How does a small protein grip a surface that mixes oily side chains, exposed backbone and negative charge? Nonpolar groups favor burial, whereas polar groups need new partners when their water is stripped away. This site on pyridoxamine 5'-phosphate oxidase from Mycobacteriales poses both problems at once.

The target sequence: MPELTSAQADEFLRGLHVGVLAIERKSNPPLAVPIWYDVDDAGNVVIGMGVDSLKGKLLRRAGRATFTVQREEPPYEYVSVEGSVTFGDPDRSVTERMAKRYLGDESGTAFMAGWSADGAMLVTLATEKVRSFVFTE

Our starting design, a helical minibinder of 66 residues: MLSREEKYKILMFAKQQYDPFEEFVKYVLKKKGKDSLYELTEEELDELLDLFQSNSSKFKRIAKVA

The two are predicted to dock like this:
């Protein structure tokens, strides 16, 4: 089955998608949630979330995650990233870029009017292992 | 003027990004006997959006007790 090149996978990841974040749990099936994300200059997946959220707590315990994006129209394709996670301080400019990318300029500005760093964090998922598939026929 | 869908999307993003707001939304939904933001009326969505945009200390205080 055809795979994307590294450059194609990076380009696909940078497209506008709702991704699925999957986080292992000790005694339960993995938590899998749809989530809005961005990609940093190094090609890593960046996700804003609450410090005390369930997904945040699970990520701190697991230290790693899987993240998958897909095309919902032909040609169907997906990119799945597996890697370690790191936790950073919230970043207003990163948050604003992400908000505007998903919501558009007007709604993104409306969101940023209420945003504050309190209780927020920025999670970076390293693109250590990439799996991809494209259905060309 | 923002559409209902735009208000909903802003609030969904705010829930993902910001713990005090996520906890406040849970509190509001519980008080109204509802399970999700999608069940709220547009007027209720307007009220939540206004509280978020005003950076109100009210939702921060409620979030701390949750």
């Amino acid at each position: 089955m055809p795979e994307l090149t590294s450059a194609q996978a990076d380009e696909f990841l940078r497209g506008l998608h709702v991704g699925v974040l999957a986080i292992e749990r000790k005694s339960n099936p993995p938590l899998a949630v749809p989530i809005w994300y961005d990609v940093d200059d190094a090609g890593n997946v960046v996700i804003g979330m609450g410090v005390d959220s369930l997904k945040g707590k699970l990520l701190r315990r697991a230290g790693r995650a899987t993240f998958t994006v897909q095309r919902e129209e032909p040609p169907y394709e997906y990119v799945s990233v597996e890697g370690s996670v790191t936790f950073g301080d919230p970043d207003r400019s990163v948050t604003e870029r992400m908000a505007k990318r998903y919501l558009g300029d007007e709604s993104g500005t409306a969101f940023m009017a209420g945003w504050s760093a309190d209780g927020a964090m920025l999670v970076t998922l390293a693109t250590e292992k990439v799996r991809s598939f494209v259905f060309t026929e | 003027m923002l559409s209902r869908e735009e208000k909903y999307k802003i609030l969904m993003f705010a829930k993902q990004q910001y713990d005090p707001f996520e906890e406040f939304v849970k509190y509001v939904l519980k008080k109204k006997g509802k399970d999700s933001l999608y069940e709220l009326t547009e007027e209720e969505l307007d009220e939540l959006l206004d509280l978020f945009q005003s950076n109100s200390s009210k939702f921060k205080r409620i979030a701390k007790v949750a």

All structures and outcomes here are computed, so each verdict describes a predicted interface that no experiment has tested. Each mutant changes the binder and is compared with the working design, the best so far.

What happens if we change Ala14 to Met? This small residue in the binder's first helix rests against target Phe111.

Result: The mutant scores below the working design, and the model cannot place it confidently on the target. Methionine may need more room than this spot offers.

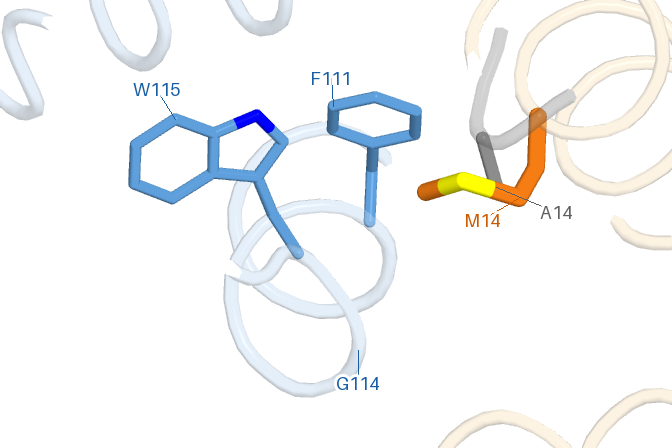
Ala14 to Met near target Phe111, Gly114 and Trp115, with the old side chain gray, the new one orange and target residues blue. Throughout, dashed lines are the polar contacts of just the one model drawn; the text follows the consensus of the predictions, so the two can differ.

What about Ile10 to Tyr with Phe13 to Met? From the first helix, Ile10 touches target Ser107 and Phe111, while Phe13 nestles among target Trp36, Met98, Ala99, Leu103 and Phe111.

Result: The pair is predicted to weaken binding. No reliable complex emerges, and we cannot separate the cost of a bulkier residue at 10 from that of losing the ring at 13.

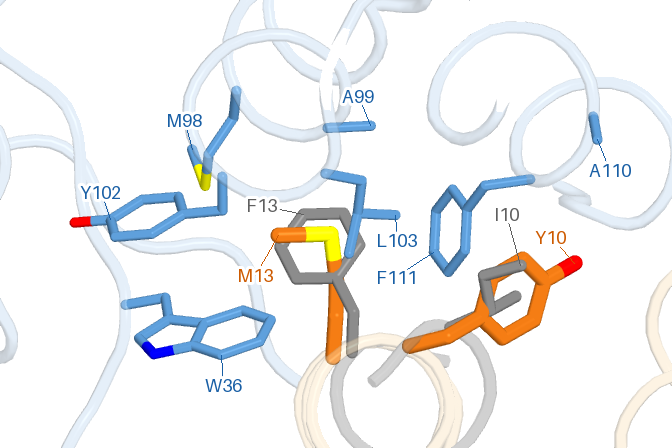
Ile10 to Tyr and Phe13 to Met, with target Trp36, Met98, Leu103 and Phe111.

How does Lys9 to Arg fare alongside Ile10 to Leu? Lys9, also in the first helix, only grazes target Trp36 and Leu103; Ile10 meets target Ser107 and Phe111.

Result: The mutant scores about level with the working design and is not kept. Arg9 hydrogen-bonds to the backbone of target Tyr102, Leu10 touches target Ala110 and Phe111, and binder Leu2 gains target Ser107. These contacts bring no evident net benefit.

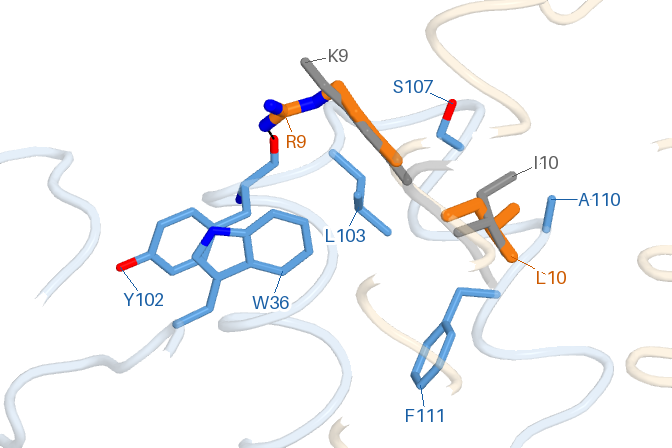
Lys9 to Arg and Ile10 to Leu, with target Trp36, Tyr102, Ala110 and Phe111.

Suppose Lys9 to Arg comes with Gln17 to Met? Lys9 brushes target Trp36 and Leu103. Further along the helix, Gln17 touches target Gly48 and Phe111 and hydrogen-bonds to the glycine's backbone.

Result: This mutant scores above the working design, and both changes are carried forward. Arg9 lies against target Trp36 and bonds to the Tyr102 backbone. Met17 keeps glutamine's packing partners without its hydrogen bond, while binder Phe13 loses target Leu103. A nonpolar side chain may suit the space beside Phe111, though neither change is tested alone.

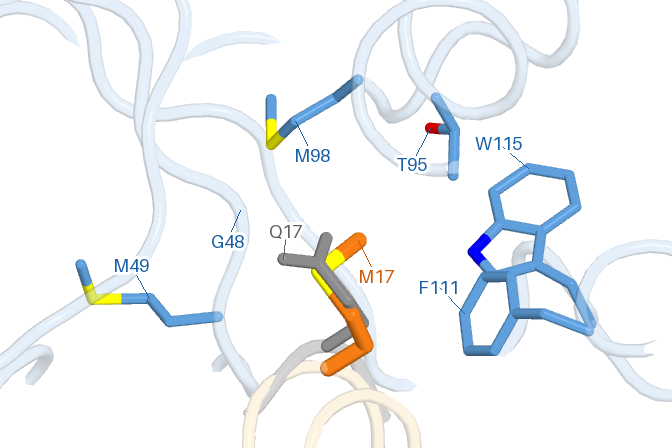
Gln17 to Met among target Gly48, Met49, Met98 and Phe111.

What does Gln53 to Met do? This glutamine, in the binder's third helix, hydrogen-bonds to the backbone of target Ala110.

Result: By the model, the mutant is less likely to bind. Met53 touches Ala110, but the hydrogen bond is gone, suggesting that packing alone does not replace the amide.

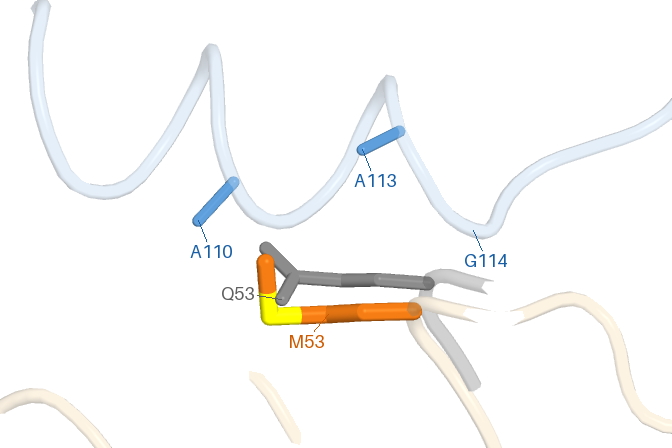
Gln53 to Met beside target Ala110, Ala113 and Gly114.

What would you expect from Phe13 to Val with Ser57 to Gly? Phe13 now contacts target Trp36, Met98, Ala99 and Phe111; Ser57, in the fourth helix, has no lasting target partner.

Result: The mutant scores below the working design. Val13 no longer reaches Met98 or Ala99. Binder Arg9 loses its packing against Trp36, and binder Gln16 its hydrogen bonds to the target backbone at Trp36 and Gly48. Valine probably underfills the pocket, though glycine could also loosen its helix.

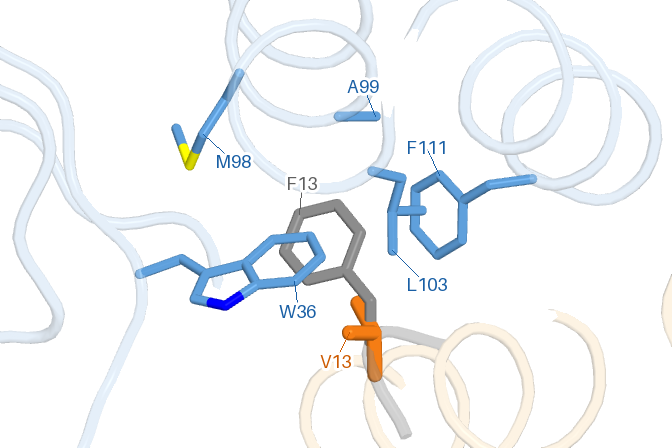
Phe13 to Val among target Trp36, Met98, Ala99 and Phe111.

And Ser56 to Pro? This serine in the fourth helix makes no consistent contact with the target.

Result: The change is predicted to strengthen binding greatly, and it joins the working design. Pro56 rests against target Ser116. Proline often disrupts helices, but near a helix's start its rigid ring can fit well, and here it may steady the backbone while adding contact.

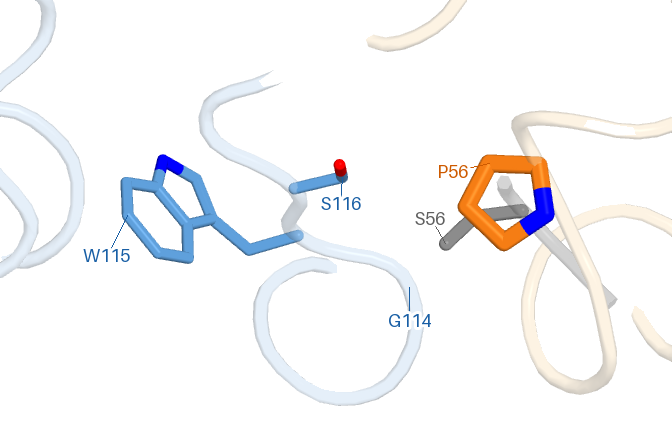
Ser56 to Pro beside target Gly114, Trp115 and Ser116.

What follows from Phe52 to Trp? This ring in the binder's third helix lies against target Phe111 and Gly114.

Result: The mutant scores below the working design. Trp52 keeps those partners, adds target Trp115 and bonds to the Phe111 backbone, while binder Lys60 forms a salt bridge with target Asp118. However, binder Met17 loses a backbone hydrogen bond with target Gly50, and binder Tyr18 loses its hold on target Ser116. The larger ring seems to displace other parts of the interface.

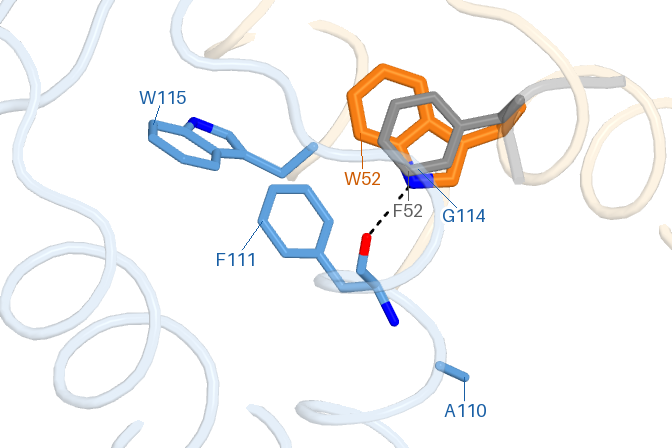
Phe52 to Trp with target Phe111, Gly114 and Trp115.

How about Ile10 to Tyr with Gln53 to Leu? Ile10 now touches target Leu103, Ser107 and Phe111; Gln53 bonds to target Ala110 and touches Ala113.

Result: The model makes this mutant far less likely to bind and finds no convincing placement for it. Crowding at 10 and loss of the amide at 53 are both plausible causes.

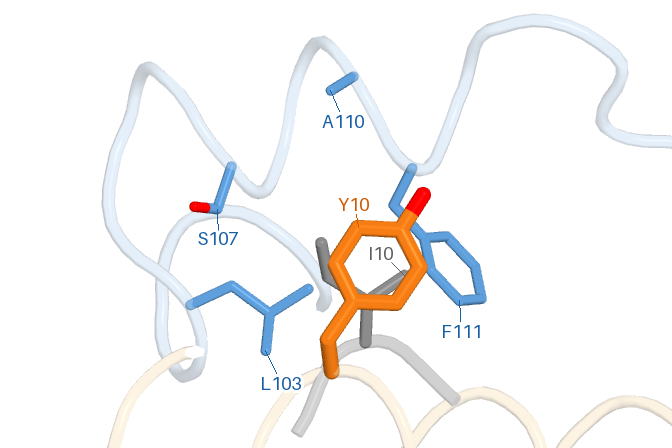
Ile10 to Tyr near target Leu103, Ser107 and Phe111.

What if we change Leu2 to Phe? From the binder's opening loop, leucine leans on target Glu106 and Ser107.

Result: The mutant scores far below the working design. Phe2 keeps both partners and adds target Ala110, and binder Lys60 pairs with target Asp118. The contacts do not explain the drop.

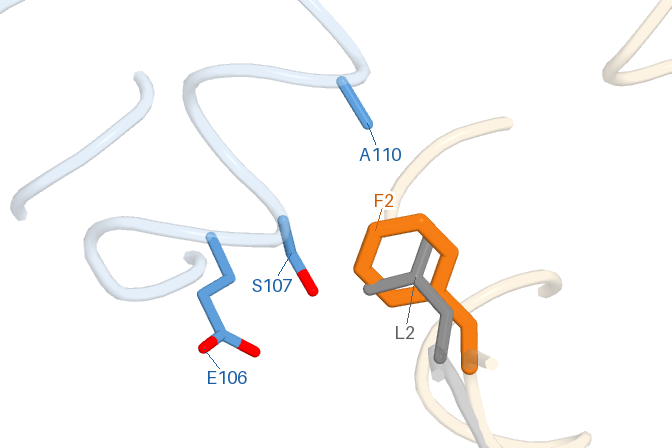
Leu2 to Phe beside target Glu106, Ser107 and Ala110.

Where does Phe13 to Leu with Gln53 to Phe take us? Phe13 sits among target Trp36, Met98, Ala99 and Phe111, while Gln53 engages target Ala110 and Ala113.

Result: Together they are predicted to weaken binding sharply. Without a trustworthy complex, we can only suspect the lost ring at 13, the lost hydrogen bond at 53, or both.

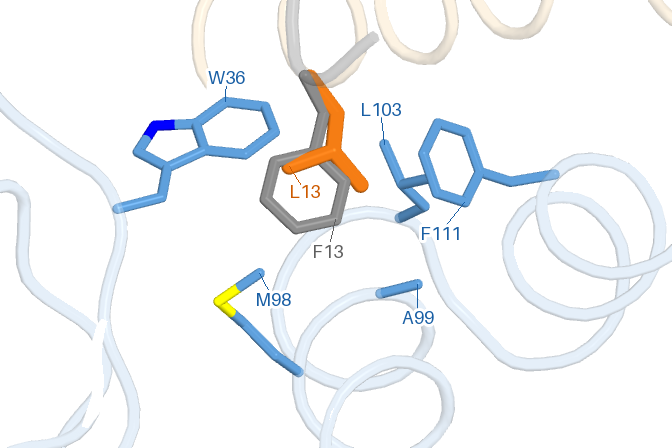
Phe13 to Leu among target Trp36, Met98, Ala99 and Phe111.

What of Asp19 to Ser with Gln53 to Phe? Asp19, in the second helix, touches target Gly50, Asp52 and Ser53 and bonds to the backbone of the latter two, close to Asp52's negative charge. Binder Gln53 meets target Ala110 and Ala113.

Result: This pair scores far below the working design. Ser19 retains only a bond to Ser53, and Phe53 touches target Ala110 and Phe111 without a hydrogen bond. Binder Gln16 gains a backbone bond with Gly50, but binder Leu2 loses target Glu106 and Ser107, and binder Ile10 loses Phe111. The new ring may shift the binder, though either change could contribute.

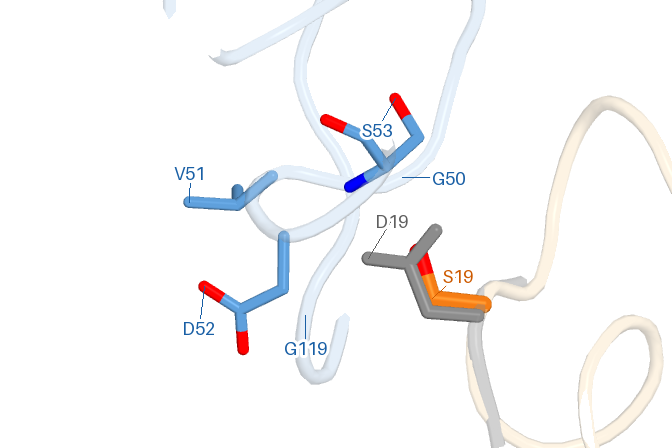
Asp19 to Ser near target Gly50, Asp52 and Ser53.

How does the site respond to Gln53 to Asn with Ser57 to Thr? Gln53 bonds to target Ala110 and touches Ala113; Ser57 now skims target Ser116 and Asp118.

Result: The mutant is far less likely to bind, by the model, and its position on the target is uncertain. The shorter amide may fall short of Ala110, or branched threonine may sit poorly in the helix.

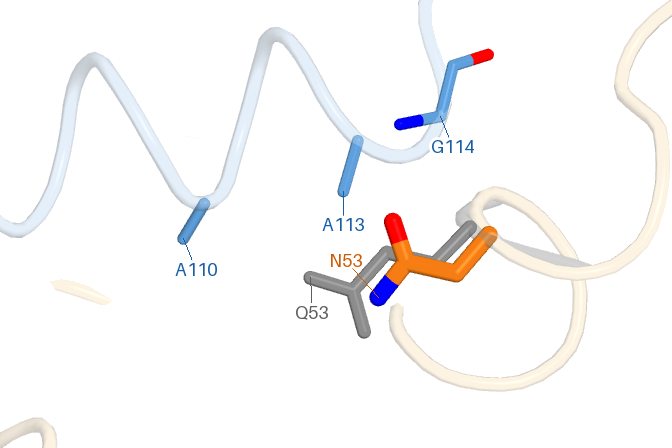
Gln53 to Asn beside target Ala110, Ala113 and Gly114.

What happens with Tyr18 to His and Ser57 to Tyr? Tyr18, in the loop after the first helix, touches target Ser116 and Ala120 and bonds to the Ser116 backbone. Ser57 lightly contacts target Ser116 and Asp118.

Result: The changes are predicted to weaken binding. His18 touches target Trp115 and Ser116 without that bond, Tyr57 lies against Ser116 and Asp118, and binder Met17 loses its backbone bond with target Gly50. The lost hydrogen bonds may outweigh the added packing.

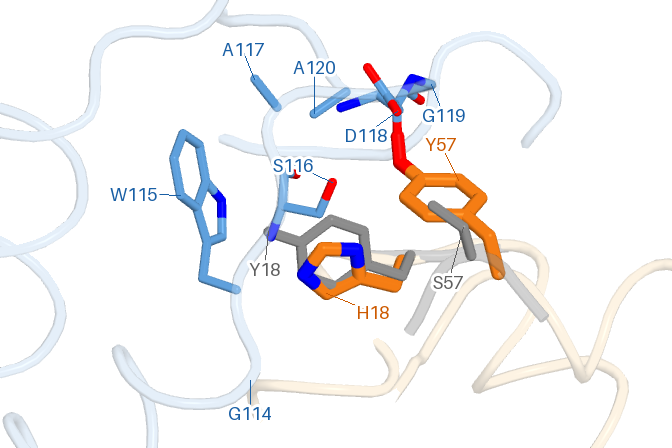
Tyr18 to His and Ser57 to Tyr, with target Trp115, Ser116, Asp118 and Ala120.

How does Asp19 to Ala compare? The binder's aspartate touches target Gly50 and bonds to the backbone of target Asp52 and Ser53, with the two acids close together.

Result: The mutant scores above the working design and replaces it. Ala19 rests against Asp52 and Ser53, binder Gln16 gains a backbone bond with Gly50, and binder Lys60 forms a salt bridge with target Asp118. Relief of charge repulsion probably outweighs the lost bonds. Serine also removes the charge, but the accompanying Gln53 to Phe may mask any benefit.

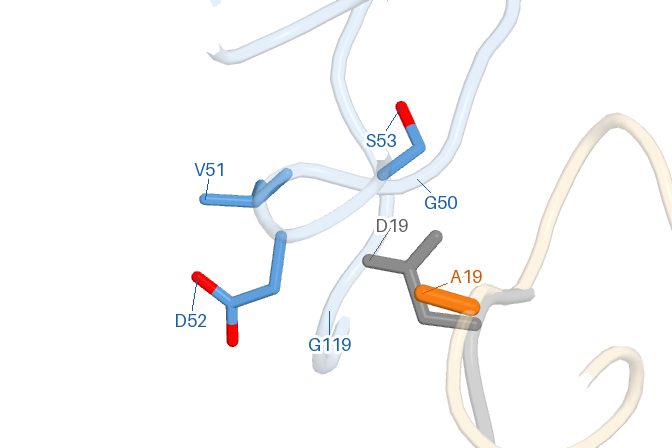
Asp19 to Ala near target Gly50, Asp52 and Ser53.

What about Tyr18 to Phe, which removes a hydroxyl? Tyr18 bonds to the backbone of target Ser116 and touches both that residue and Ala120.

Result: Binding is predicted to weaken. Phe18 touches target Phe111, Trp115 and Ser116 but lacks the hydrogen bond and the Ala120 contact. The hydroxyl likely helps anchor the ring.

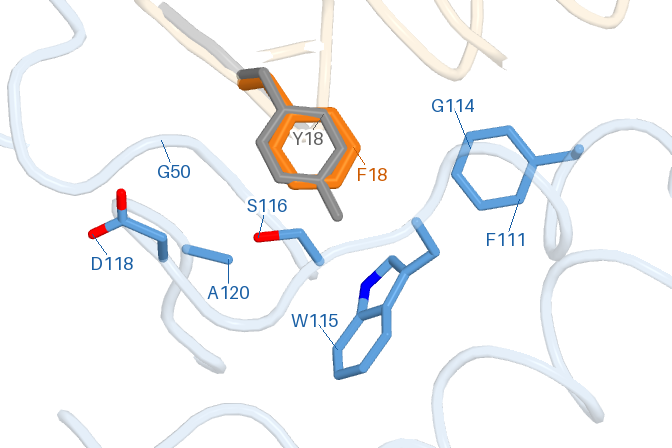
Tyr18 to Phe with target Phe111, Trp115, Ser116 and Ala120.

And Leu2 to Val? The loop leucine still contacts target Glu106 and Ser107.

Result: This mutant scores below the working design. Val2 reaches only Glu106. Since the larger phenylalanine also fares worse, leucine's particular shape may be what fits.

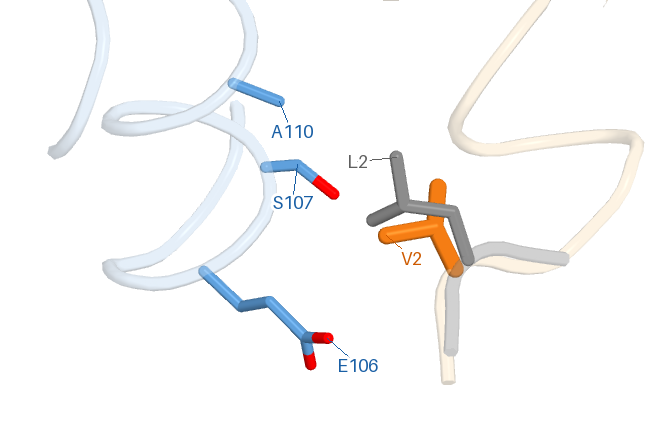
Leu2 to Val beside target Glu106, Ser107 and Ala110.

What does Glu39 to Gln do? It removes a charge from a binder loop residue with no persistent target contact.

Result: Predicted binding is essentially unchanged, and Glu39 stays. Gln39 also finds no partner, so the position is probably too remote to matter much.

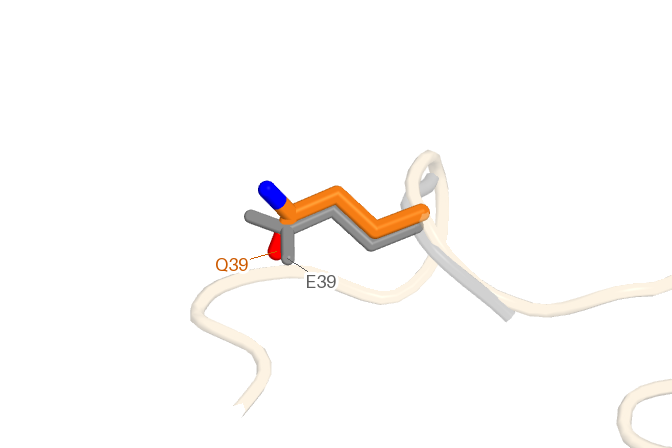
Glu39 to Gln, with no target residue close enough to draw.

The best design overall carries Lys9 to Arg, Gln17 to Met, Asp19 to Ala and Ser56 to Pro. It scores far above the start, with a confidently predicted interface.

Its sequence: MLSREEKYRILMFAKQMYAPFEEFVKYVLKKKGKDSLYELTEEELDELLDLFQSNPSKFKRIAKVA

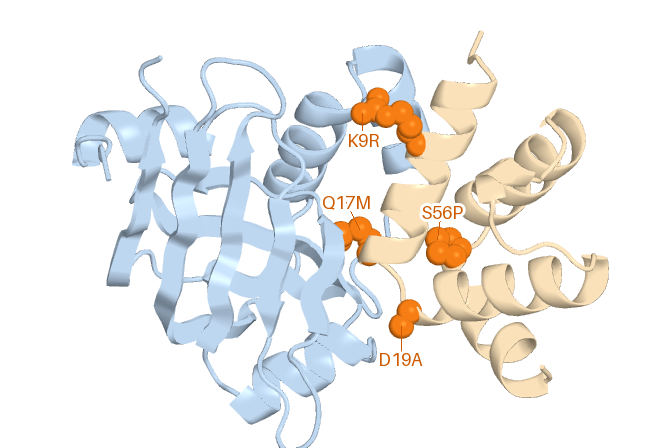
The whole final complex, with the target pale blue, the binder pale orange and side chains that differ from the start as orange spheres.

So what does this target want from a binder? The predictions favor a fitted nonpolar core, with binder Ile10, Phe13, Met17 and Phe52 around target Phe111 and a small Ala14 nearby. At the edges, they favor leucine at 2, proline at 56 against target Ser116, and uncharged alanine at 19 beside target Asp52.

They also favor partners for the target's backbone, especially the binder's Tyr18 hydroxyl for Ser116 and its Gln53 amide for Ala110. Binder Arg9 and Gln16 add modelled hydrogen bonds, and Lys60 a salt bridge, though their separate contributions are untested.

The predictions argue against an acid at 19, larger side chains at 2, 14 or 52, a shorter one at 2, and stripping the polar groups from 18 or 53. Tyrosine at 10 and replacements for Phe13 also look unfavorable, though only paired changes test them. Extra contacts alone do not ensure stronger predicted binding at this site.